The target is an AlpA family transcriptional regulator from an unclassified Variovorax.

Target sequence: MKNAVNATSEPLKQYPAGALLRVKDICGDRKHGKPGLLPIVSRTWLKWVEEGRVPKGILLGARTRVWPVEQVLAVRKGLAEGLSN

Starting antibody Fv, numbered sequentially along each chain: VH: DVQLQESGPSLVKPSQTLSLTCSVTGDSVESGNRSWIRKFPGNRLEYMGYVTYLGRINYNPSLKSRISITRDTSKNQYYLDLNSVTTEDTATYYCANTQEDYWGQGTLVTVSA VL: DIVLTQSPATLSVTPGNSVSLSCRASQSVYFALHWYQQKSHESPRLLIKFISQRHSGIPSRFSGSGSGTDFTLSINSVETEDFGMYFCQQSFHGPKTFGGGTKLEIK

A model of the two together, with the target as the first chain:
């Protein structure tokens, strides 16, 4: 049976429900071969956070900010829909 | 407890500059985004602009070069200047951190000859 | 500018009944759609952020839903304290914009 279009040449890990993602999980890390969930660089995501365009996330301790995966996927879905318009 | 409070004139003549101060207590003015929002007669709200916690400014283009938003960390205040006002600028003005839902009580400014 | 069209402009309801308020965006505002309440002589109060996240202290009778361009605020079992103006607000596109509001009033 034919499958839907494959996004990469290898299977990607999927995040479990409720996973808390860092910016590198959201935007990827080219230095370490890690694909992102969004086609934007970390600087853009962080600027969107600053401007209130996406949720500010959860602060873990003093320096680490994370986002539930469903929020990131909701942003991704909205970007795909906006690009189609 | 975080509190924001607007202060400034309630009556301004056309062509003058409307200047308002927001005093922030219970929080550093640099710890969050600082917005100015106004409500016109008829319940229409306008997001005038904001300064982010990193100091980046974002103004509503409809206000063009008439608007200025600045901060003074030593006084823990931020300011609105709106130049060349007309009667169409009559509104209740709010200072706010909309992300954390902190608002001043609002100040009515009437622009009248 | 992104236009947010709220409907109806006025909604009359008997306390105890449930209502839905509509907000439609002129283009996708993605996840960045929020709901505020404003009663007479008060400052706006955040109810729902990012489509469906209740702000701290907001009663569970308030809920939000929708995606992209079509959004709904639902109020189950309206109480007398709920009457007033309701505004949607988008924060993705510059400038940030508000809807024209829905007045919720006693029937």
């Amino acid at each position: 049976m034919k499958n839907a279009v494959n996004a990469t040449s290898e299977p990607l890990k999927q995040y479990p429900a409720g996973a808390l993602l860092r910016v590198k999980d959201i935007c990827g890390d080219r230095k370490h071969g890690k694909p992102g969930l969004l086609p934007i660089v970390s600087r853009t995501w962080l600027k969107w956070v600053e401007e209130g365009r996406v949720p500010k996330g959860i602060l873990l301790g003093a320096r680490t900010r994370v986002w539930p995966v469903e929020q990131v996927l909701a942003v991704r879905k909205g970007l795909a829909e906006g690009l189609s318009n | 407890d975080v509190q924001l409070q607007e202060s400034g004139p309630s009556l301004v003549k056309p062509s003058q500059t409307l200047s308002l101060t927001c005093s922030v207590t219970g929080d550093s003015v640099e710890s969050g985004n600082r917005s100015w929002i106004r409500k016109f007669p008829g319940n229409r709200l306008e997001y005038m602009g904001y300064v982010t916690y990193l100091g980046r400014i974002n103004y509503n283009p409809s206000l063009k070069s008439r608007i200025s938003i600045t901060r003074d960390t030593s006084k823990n205040q931020y300011y609105l200047d709106l130049n060349s006002v007309t009667t169409e600028d009559t509104a209740t003005y709010y200072c706010a951190n909309t992300q954390e839902d902190y608002w001043g009580q609002g100040t009515l400014v009437t622009v009248s000859a | 500018d992104i236009v947010l069209t709220q409907s109806p402009a006025t909604l009359s309801v008997t306390p105890g009944n449930s209502v839905s308020l509509s907000c439609r965006a002129s283009q996708s505002v993605y996840f960045a759609l929020h709901w505020y309440q404003q009663k007479s002589h008060e400052s706006p109060r955040l109810l729902i952020k990012f489509i469906s996240q209740r702000h701290s202290g907001i009663p569970s009778r308030f809920s939000g839903s929708g995606s992209g361009t079509d959004f709904t605020l639902s109020i189950n079992s309206v109480e007398t304290e709920d009457f007033g103006m309701y505004f949607c607000q988008q924060s993705f596109h510059g400038p940030k914009t508000f809807g024209g509001g829905t007045k919720l009033e006693i029937k």

Every structure here is a computed model, and each gain, loss or preservation of binding is a prediction rather than a measurement.

The first trial changes VH Tyr50 to Leu, which is predicted to be very harmful. The tyrosine only grazes target Glu51, and leucine makes no stable contact. So faint a contact hardly explains the loss; the ring may also support neighbouring binder residues.

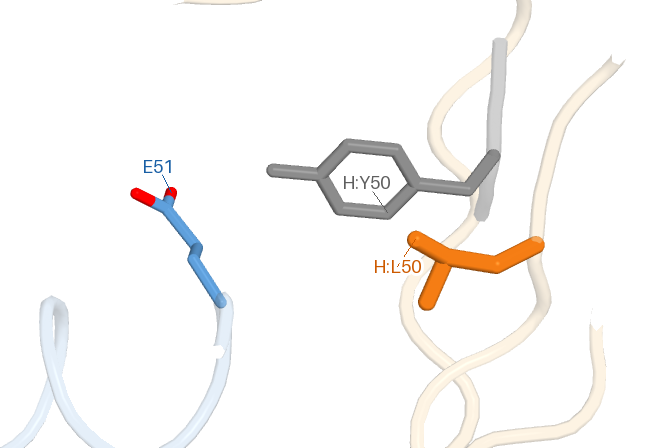
VH Tyr50 to Leu near target Glu51, with the old side chain gray, the new one orange and target residues blue. Each close-up shows one of several predicted models, with close polar atoms joined by dashes; the text counts only contacts that most of the models share.

Combining VL Ser28 to Lys with VL Ser91 to Asn is predicted to be harmful. Lysine keeps serine's packing against target Gly82, extends it to Asn85 and hydrogen-bonds to both backbones. Asparagine, however, loses serine's hydrogen bond to the target Gly52 backbone. Position 91 is the likelier culprit, though the substitutions are not separated.

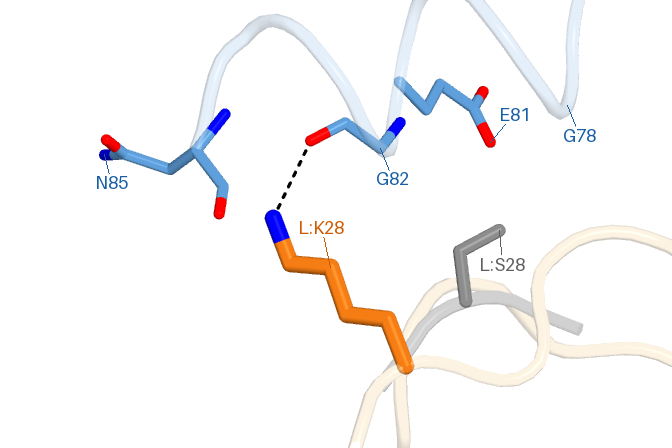
VL Ser28 to Lys with target Gly78, Glu81, Gly82 and Asn85.

Next come VH Tyr50 to Ile, Tyr53 to Gln and Leu54 to Arg, together predicted to be very harmful. Neither replacement for tyrosine holds a contact, so the touch on target Glu51 and one ring's packing on Glu50 disappear. Arginine packs on Glu50 as leucine did, while VH Arg56 now lies near the like-charged target Lys47.

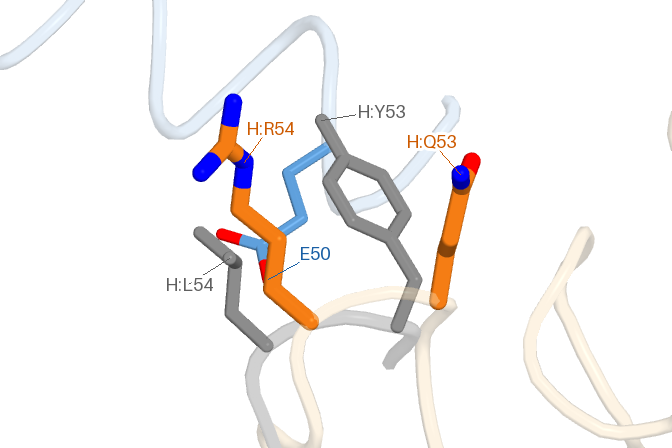
VH Leu54 to Arg and Tyr53 to Gln beside target Glu50.

VH Arg56 to His, paired with VH Gln99 to Asn, is predicted to be harmful. Arginine forms salt bridges with target Glu50 and Glu51, whereas the shorter, mostly neutral histidine offers just a hydrogen bond to Glu50. Position 99 only brushes the target either way, so the lost charge pairing probably matters more.

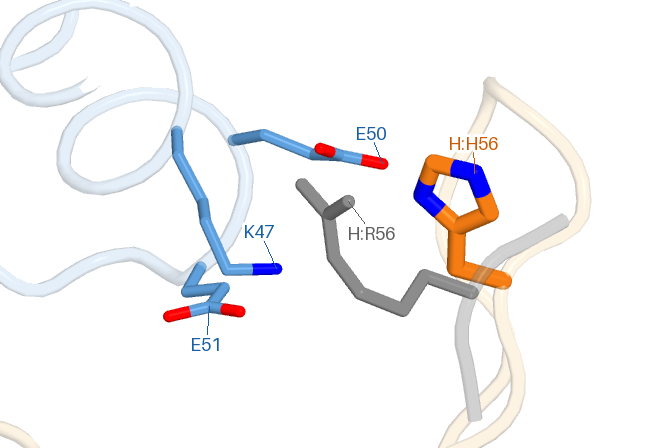
VH Arg56 to His with target Lys47, Glu50 and Glu51.

The trio of VH Arg56 to Glu, VL Ser91 to Gln and VL Lys96 to Asn is predicted to be severely harmful. The new glutamate pairs with target Lys47 but faces like charges at Glu50 and Glu51. Glutamine packs on target Gly52 without serine's hydrogen bond, and asparagine loses lysine's bond to the Glu51 backbone. Removing two positive charges and adding a negative one seems a poor match for this acidic patch.

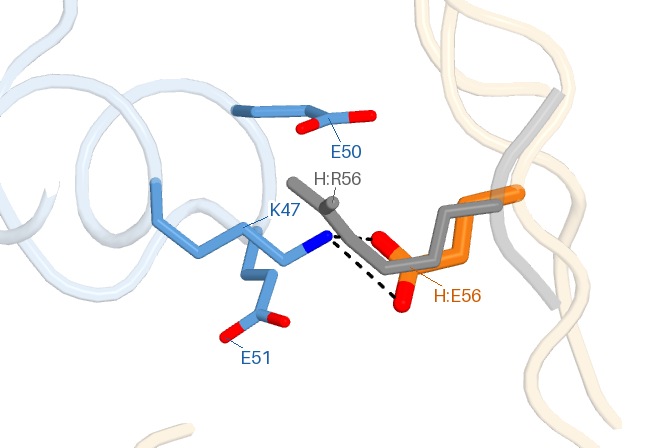
VH Arg56 to Glu among target Lys47, Glu50 and Glu51.

For VH Arg56 to Tyr with VL Ser91 to Arg, the predicted effect is very harmful. No reliable bound arrangement emerges, so the new contacts are unknown. Tyrosine cannot reproduce the salt bridges, and arginine may be too large for serine's place beside target Gly52.

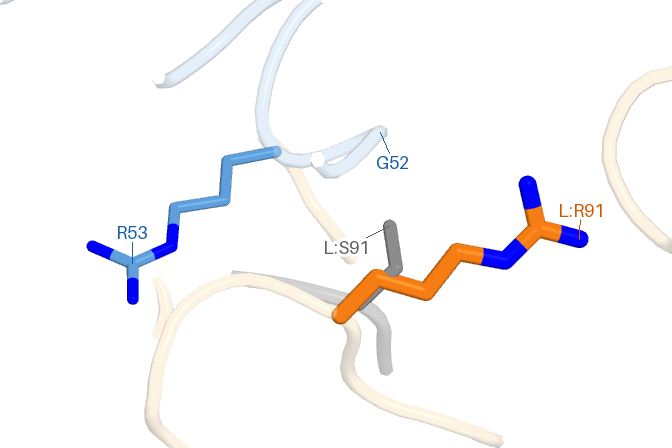
VL Ser91 to Arg near target Gly52 and Arg53.

VL Gln53 to His is predicted to be harmless. Glutamine just reaches target Gln71 and histidine makes no lasting contact, suggesting that this position contributes little. The starting design remains the incumbent.

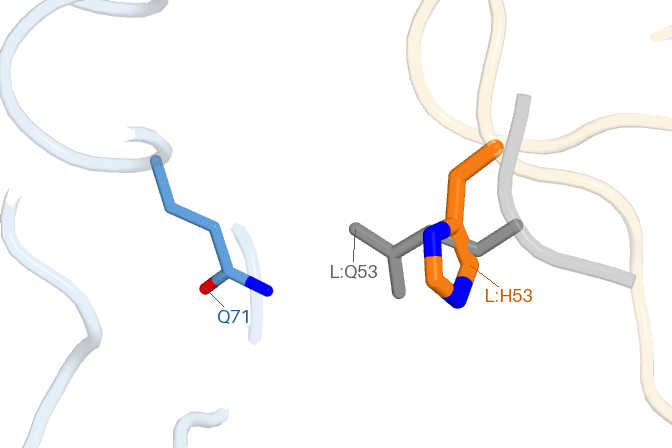
VL Gln53 to His near target Gln71.

Together, VH Ile57 to Val, VH Glu100 to Asp and VL Ser91 to Ala are predicted to be helpful, and all three enter the incumbent. Position 57 has no stable target contact before or after, and aspartate preserves the salt bridge to target Lys56. Alanine gives up the hydrogen bond to target Gly52, only skimming it and Arg53, so that bond appears dispensable. The contacts do not reveal where the gain comes from.

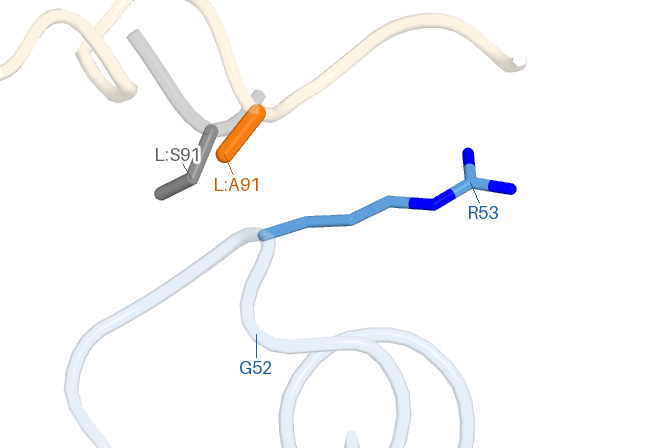
VL Ser91 to Ala beside target Gly52 and Arg53.

Changing VH Thr52 to Ala and Tyr53 to Val is predicted to be harmful. Alanine still packs on target Glu50 but lacks the hydroxyl that bonded to it, and valine loses the ring's contact. VH Leu54 and Arg56 also stop packing there. New contacts, from VH Gln99 to the target Val49 backbone and VL Ala32 to target Arg53, apparently cannot offset this looser hold on Glu50.

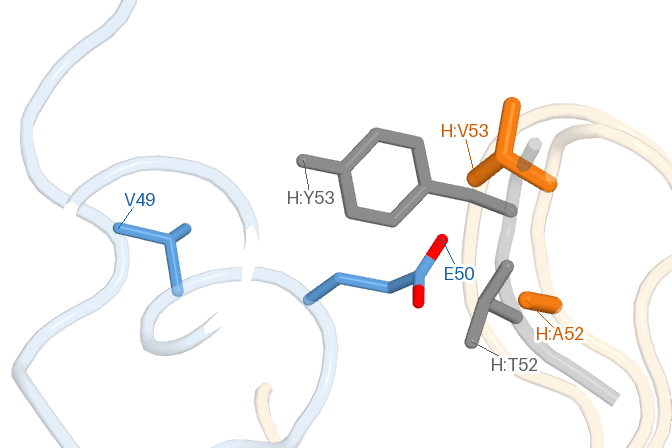
VH Thr52 to Ala and Tyr53 to Val with target Val49 and Glu50.

VL Phe31 to Tyr and Phe92 to Trp are jointly predicted to be helpful, and both are carried forward. Tyrosine keeps the packing on target Pro55, Ala74 and Val75. Tryptophan retains contact with target Trp48 and Arg53, including the backbone hydrogen bond to Arg53, and also reaches Leu79. VL Ala32 regains its packing on target Arg53. Broader nonpolar coverage is a plausible cause, but neither substitution is tested alone.

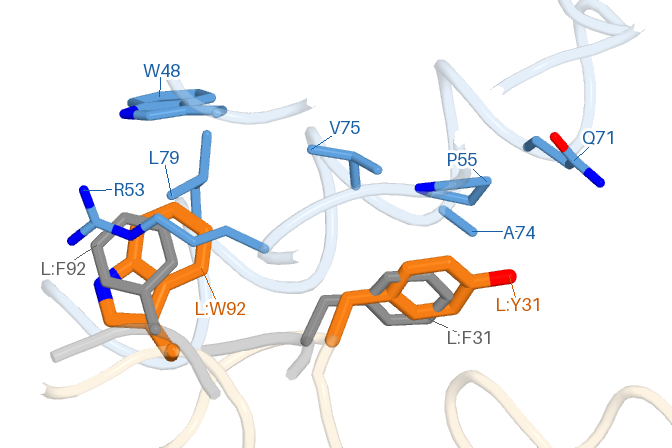
VL Phe31 to Tyr and Phe92 to Trp with target Trp48, Arg53, Pro55, Gln71, Ala74, Val75 and Leu79.

On its own, VH Leu54 to Arg is predicted to be harmless, and the incumbent keeps leucine. Arginine packs on target Glu50 without forming a salt bridge, while VH Arg56 loses packing on Glu50 and VL Tyr30 on target Gly78. This tolerance suggests that the earlier trial containing this substitution suffered mainly from losing tyrosines.

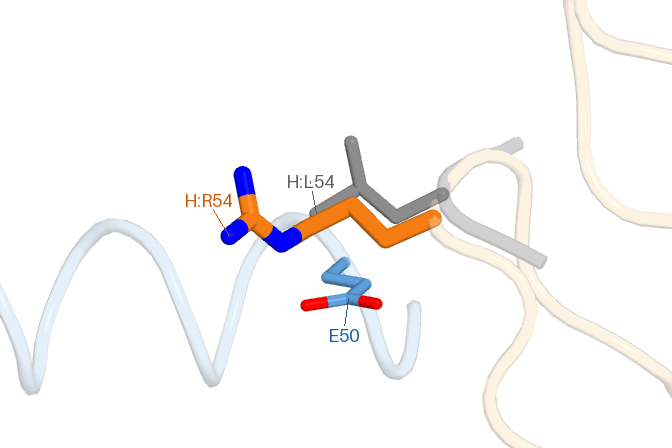
VH Leu54 to Arg beside target Glu50.

A trial of VH Leu54 to Phe with VL Phe50 to Asp is predicted to be strongly harmful, and yields no trustworthy docked structure. Leucine had packed on target Glu50, and the VL ring on target Arg53, Val54 and Pro55. Aspartate probably suits that largely nonpolar surface poorly despite the nearby arginine, though the bulkier VH residue may share the blame.

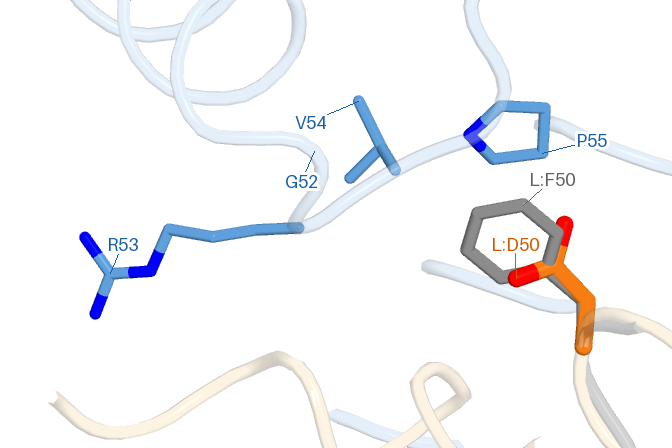
VL Phe50 to Asp, overlaid on the incumbent's pose, with target Gly52, Arg53, Val54 and Pro55.

VH Arg56 to Tyr, VH Asp100 to Phe and VL Tyr31 to Asp are collectively predicted to be very harmful. Again the binder cannot be placed with confidence. The substitutions remove the salt-bridge partners of target Glu50 and Lys56 and swap a charge for the ring covering Pro55, Ala74 and Val75. Any of these could be costly.

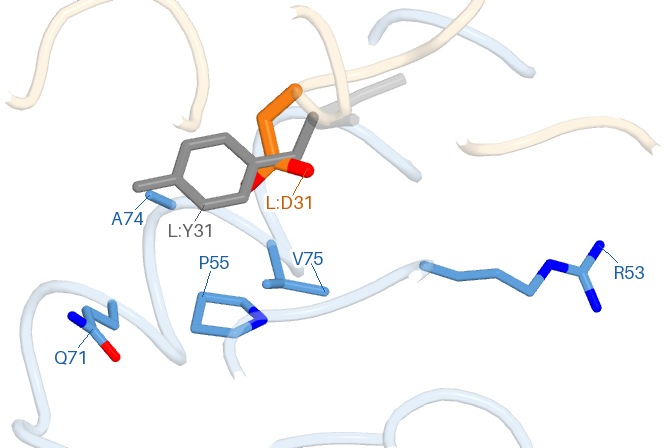
VL Tyr31 to Asp, overlaid on the incumbent's pose, with target Arg53, Pro55, Gln71, Ala74 and Val75.

The single substitution VL Ala91 to Leu is predicted to be very harmful. Like alanine, leucine hardly meets target Gly52 and Arg53, but its neighbours shift. VL Tyr31 moves from target Pro55 and Ala74 to Gly78 and Leu79, and VL Ala32 leaves target Arg53. Extra bulk seems to disturb the fit, consistent with the poor showing of designs carrying Asn, Gln or Arg here.

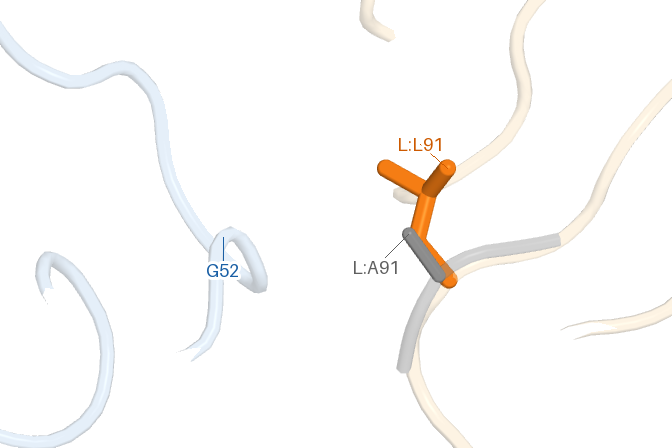
VL Ala91 to Leu beside target Gly52.

VL Tyr30 to Ile is predicted to be helpful and joins the incumbent. Isoleucine keeps the packing on target Gly78 and Leu79 and drops that on Gly82. Fewer contacts do not explain a gain, but a compact nonpolar side chain may sit better against this helix.

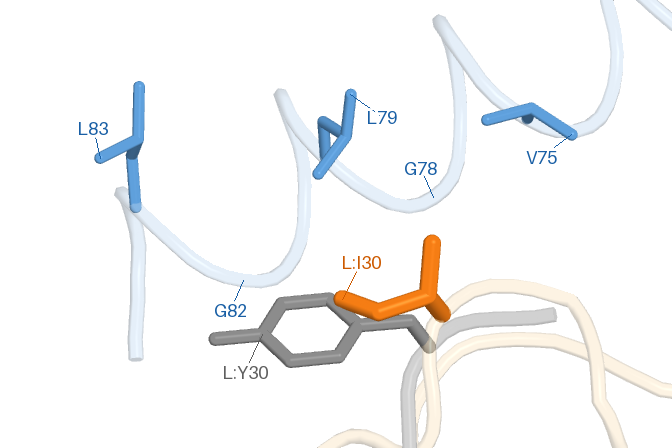
VL Tyr30 to Ile with target Val75, Gly78, Leu79, Gly82 and Leu83.

The best design therefore carries VH Val57 and Asp100 with VL Ile30, Tyr31, Ala91 and Trp92. It is predicted to bind far better than the start, through a confidently modelled interface.

Its sequence is: VH: DVQLQESGPSLVKPSQTLSLTCSVTGDSVESGNRSWIRKFPGNRLEYMGYVTYLGRVNYNPSLKSRISITRDTSKNQYYLDLNSVTTEDTATYYCANTQDDYWGQGTLVTVSA VL: DIVLTQSPATLSVTPGNSVSLSCRASQSVIYALHWYQQKSHESPRLLIKFISQRHSGIPSRFSGSGSGTDFTLSINSVETEDFGMYFCQQAWHGPKTFGGGTKLEIK

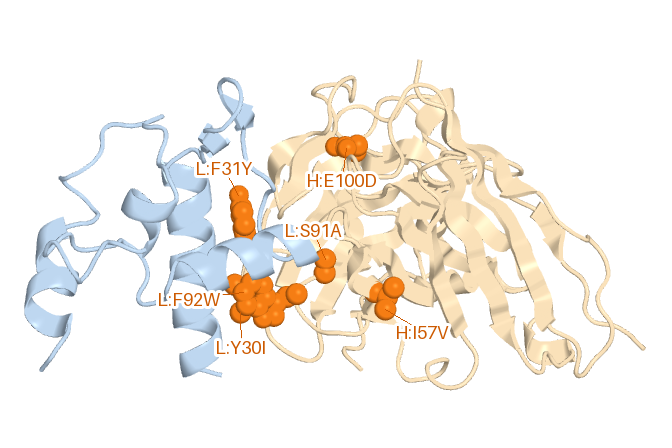
The final complex, with the target pale blue, the binder pale orange and side chains that differ from the start as orange spheres.

Against this target, the predictions favor enclosing Glu50 with VH Thr52's hydroxyl, Tyr53's ring and Arg56's positive charge, while VH Asn33 bonds to its backbone and VH position 54 accepts Leu or Arg. They favor keeping VH Tyr50 and VL Lys96, both bonded to the target Glu51 backbone in the final model, and an acid at VH position 100 opposite target Lys56.

The target's nonpolar surface, from Trp48 and Pro55 to Ala74, Val75 and Leu79, appears best served by aromatics at VL positions 31, 50 and 92, with isoleucine at 30. VL position 91, beside target Gly52, should stay small. The predictions argue against bulk there, against losing the tyrosine at VH position 50 or the positive charge at VH position 56, and against acids in place of the VL rings.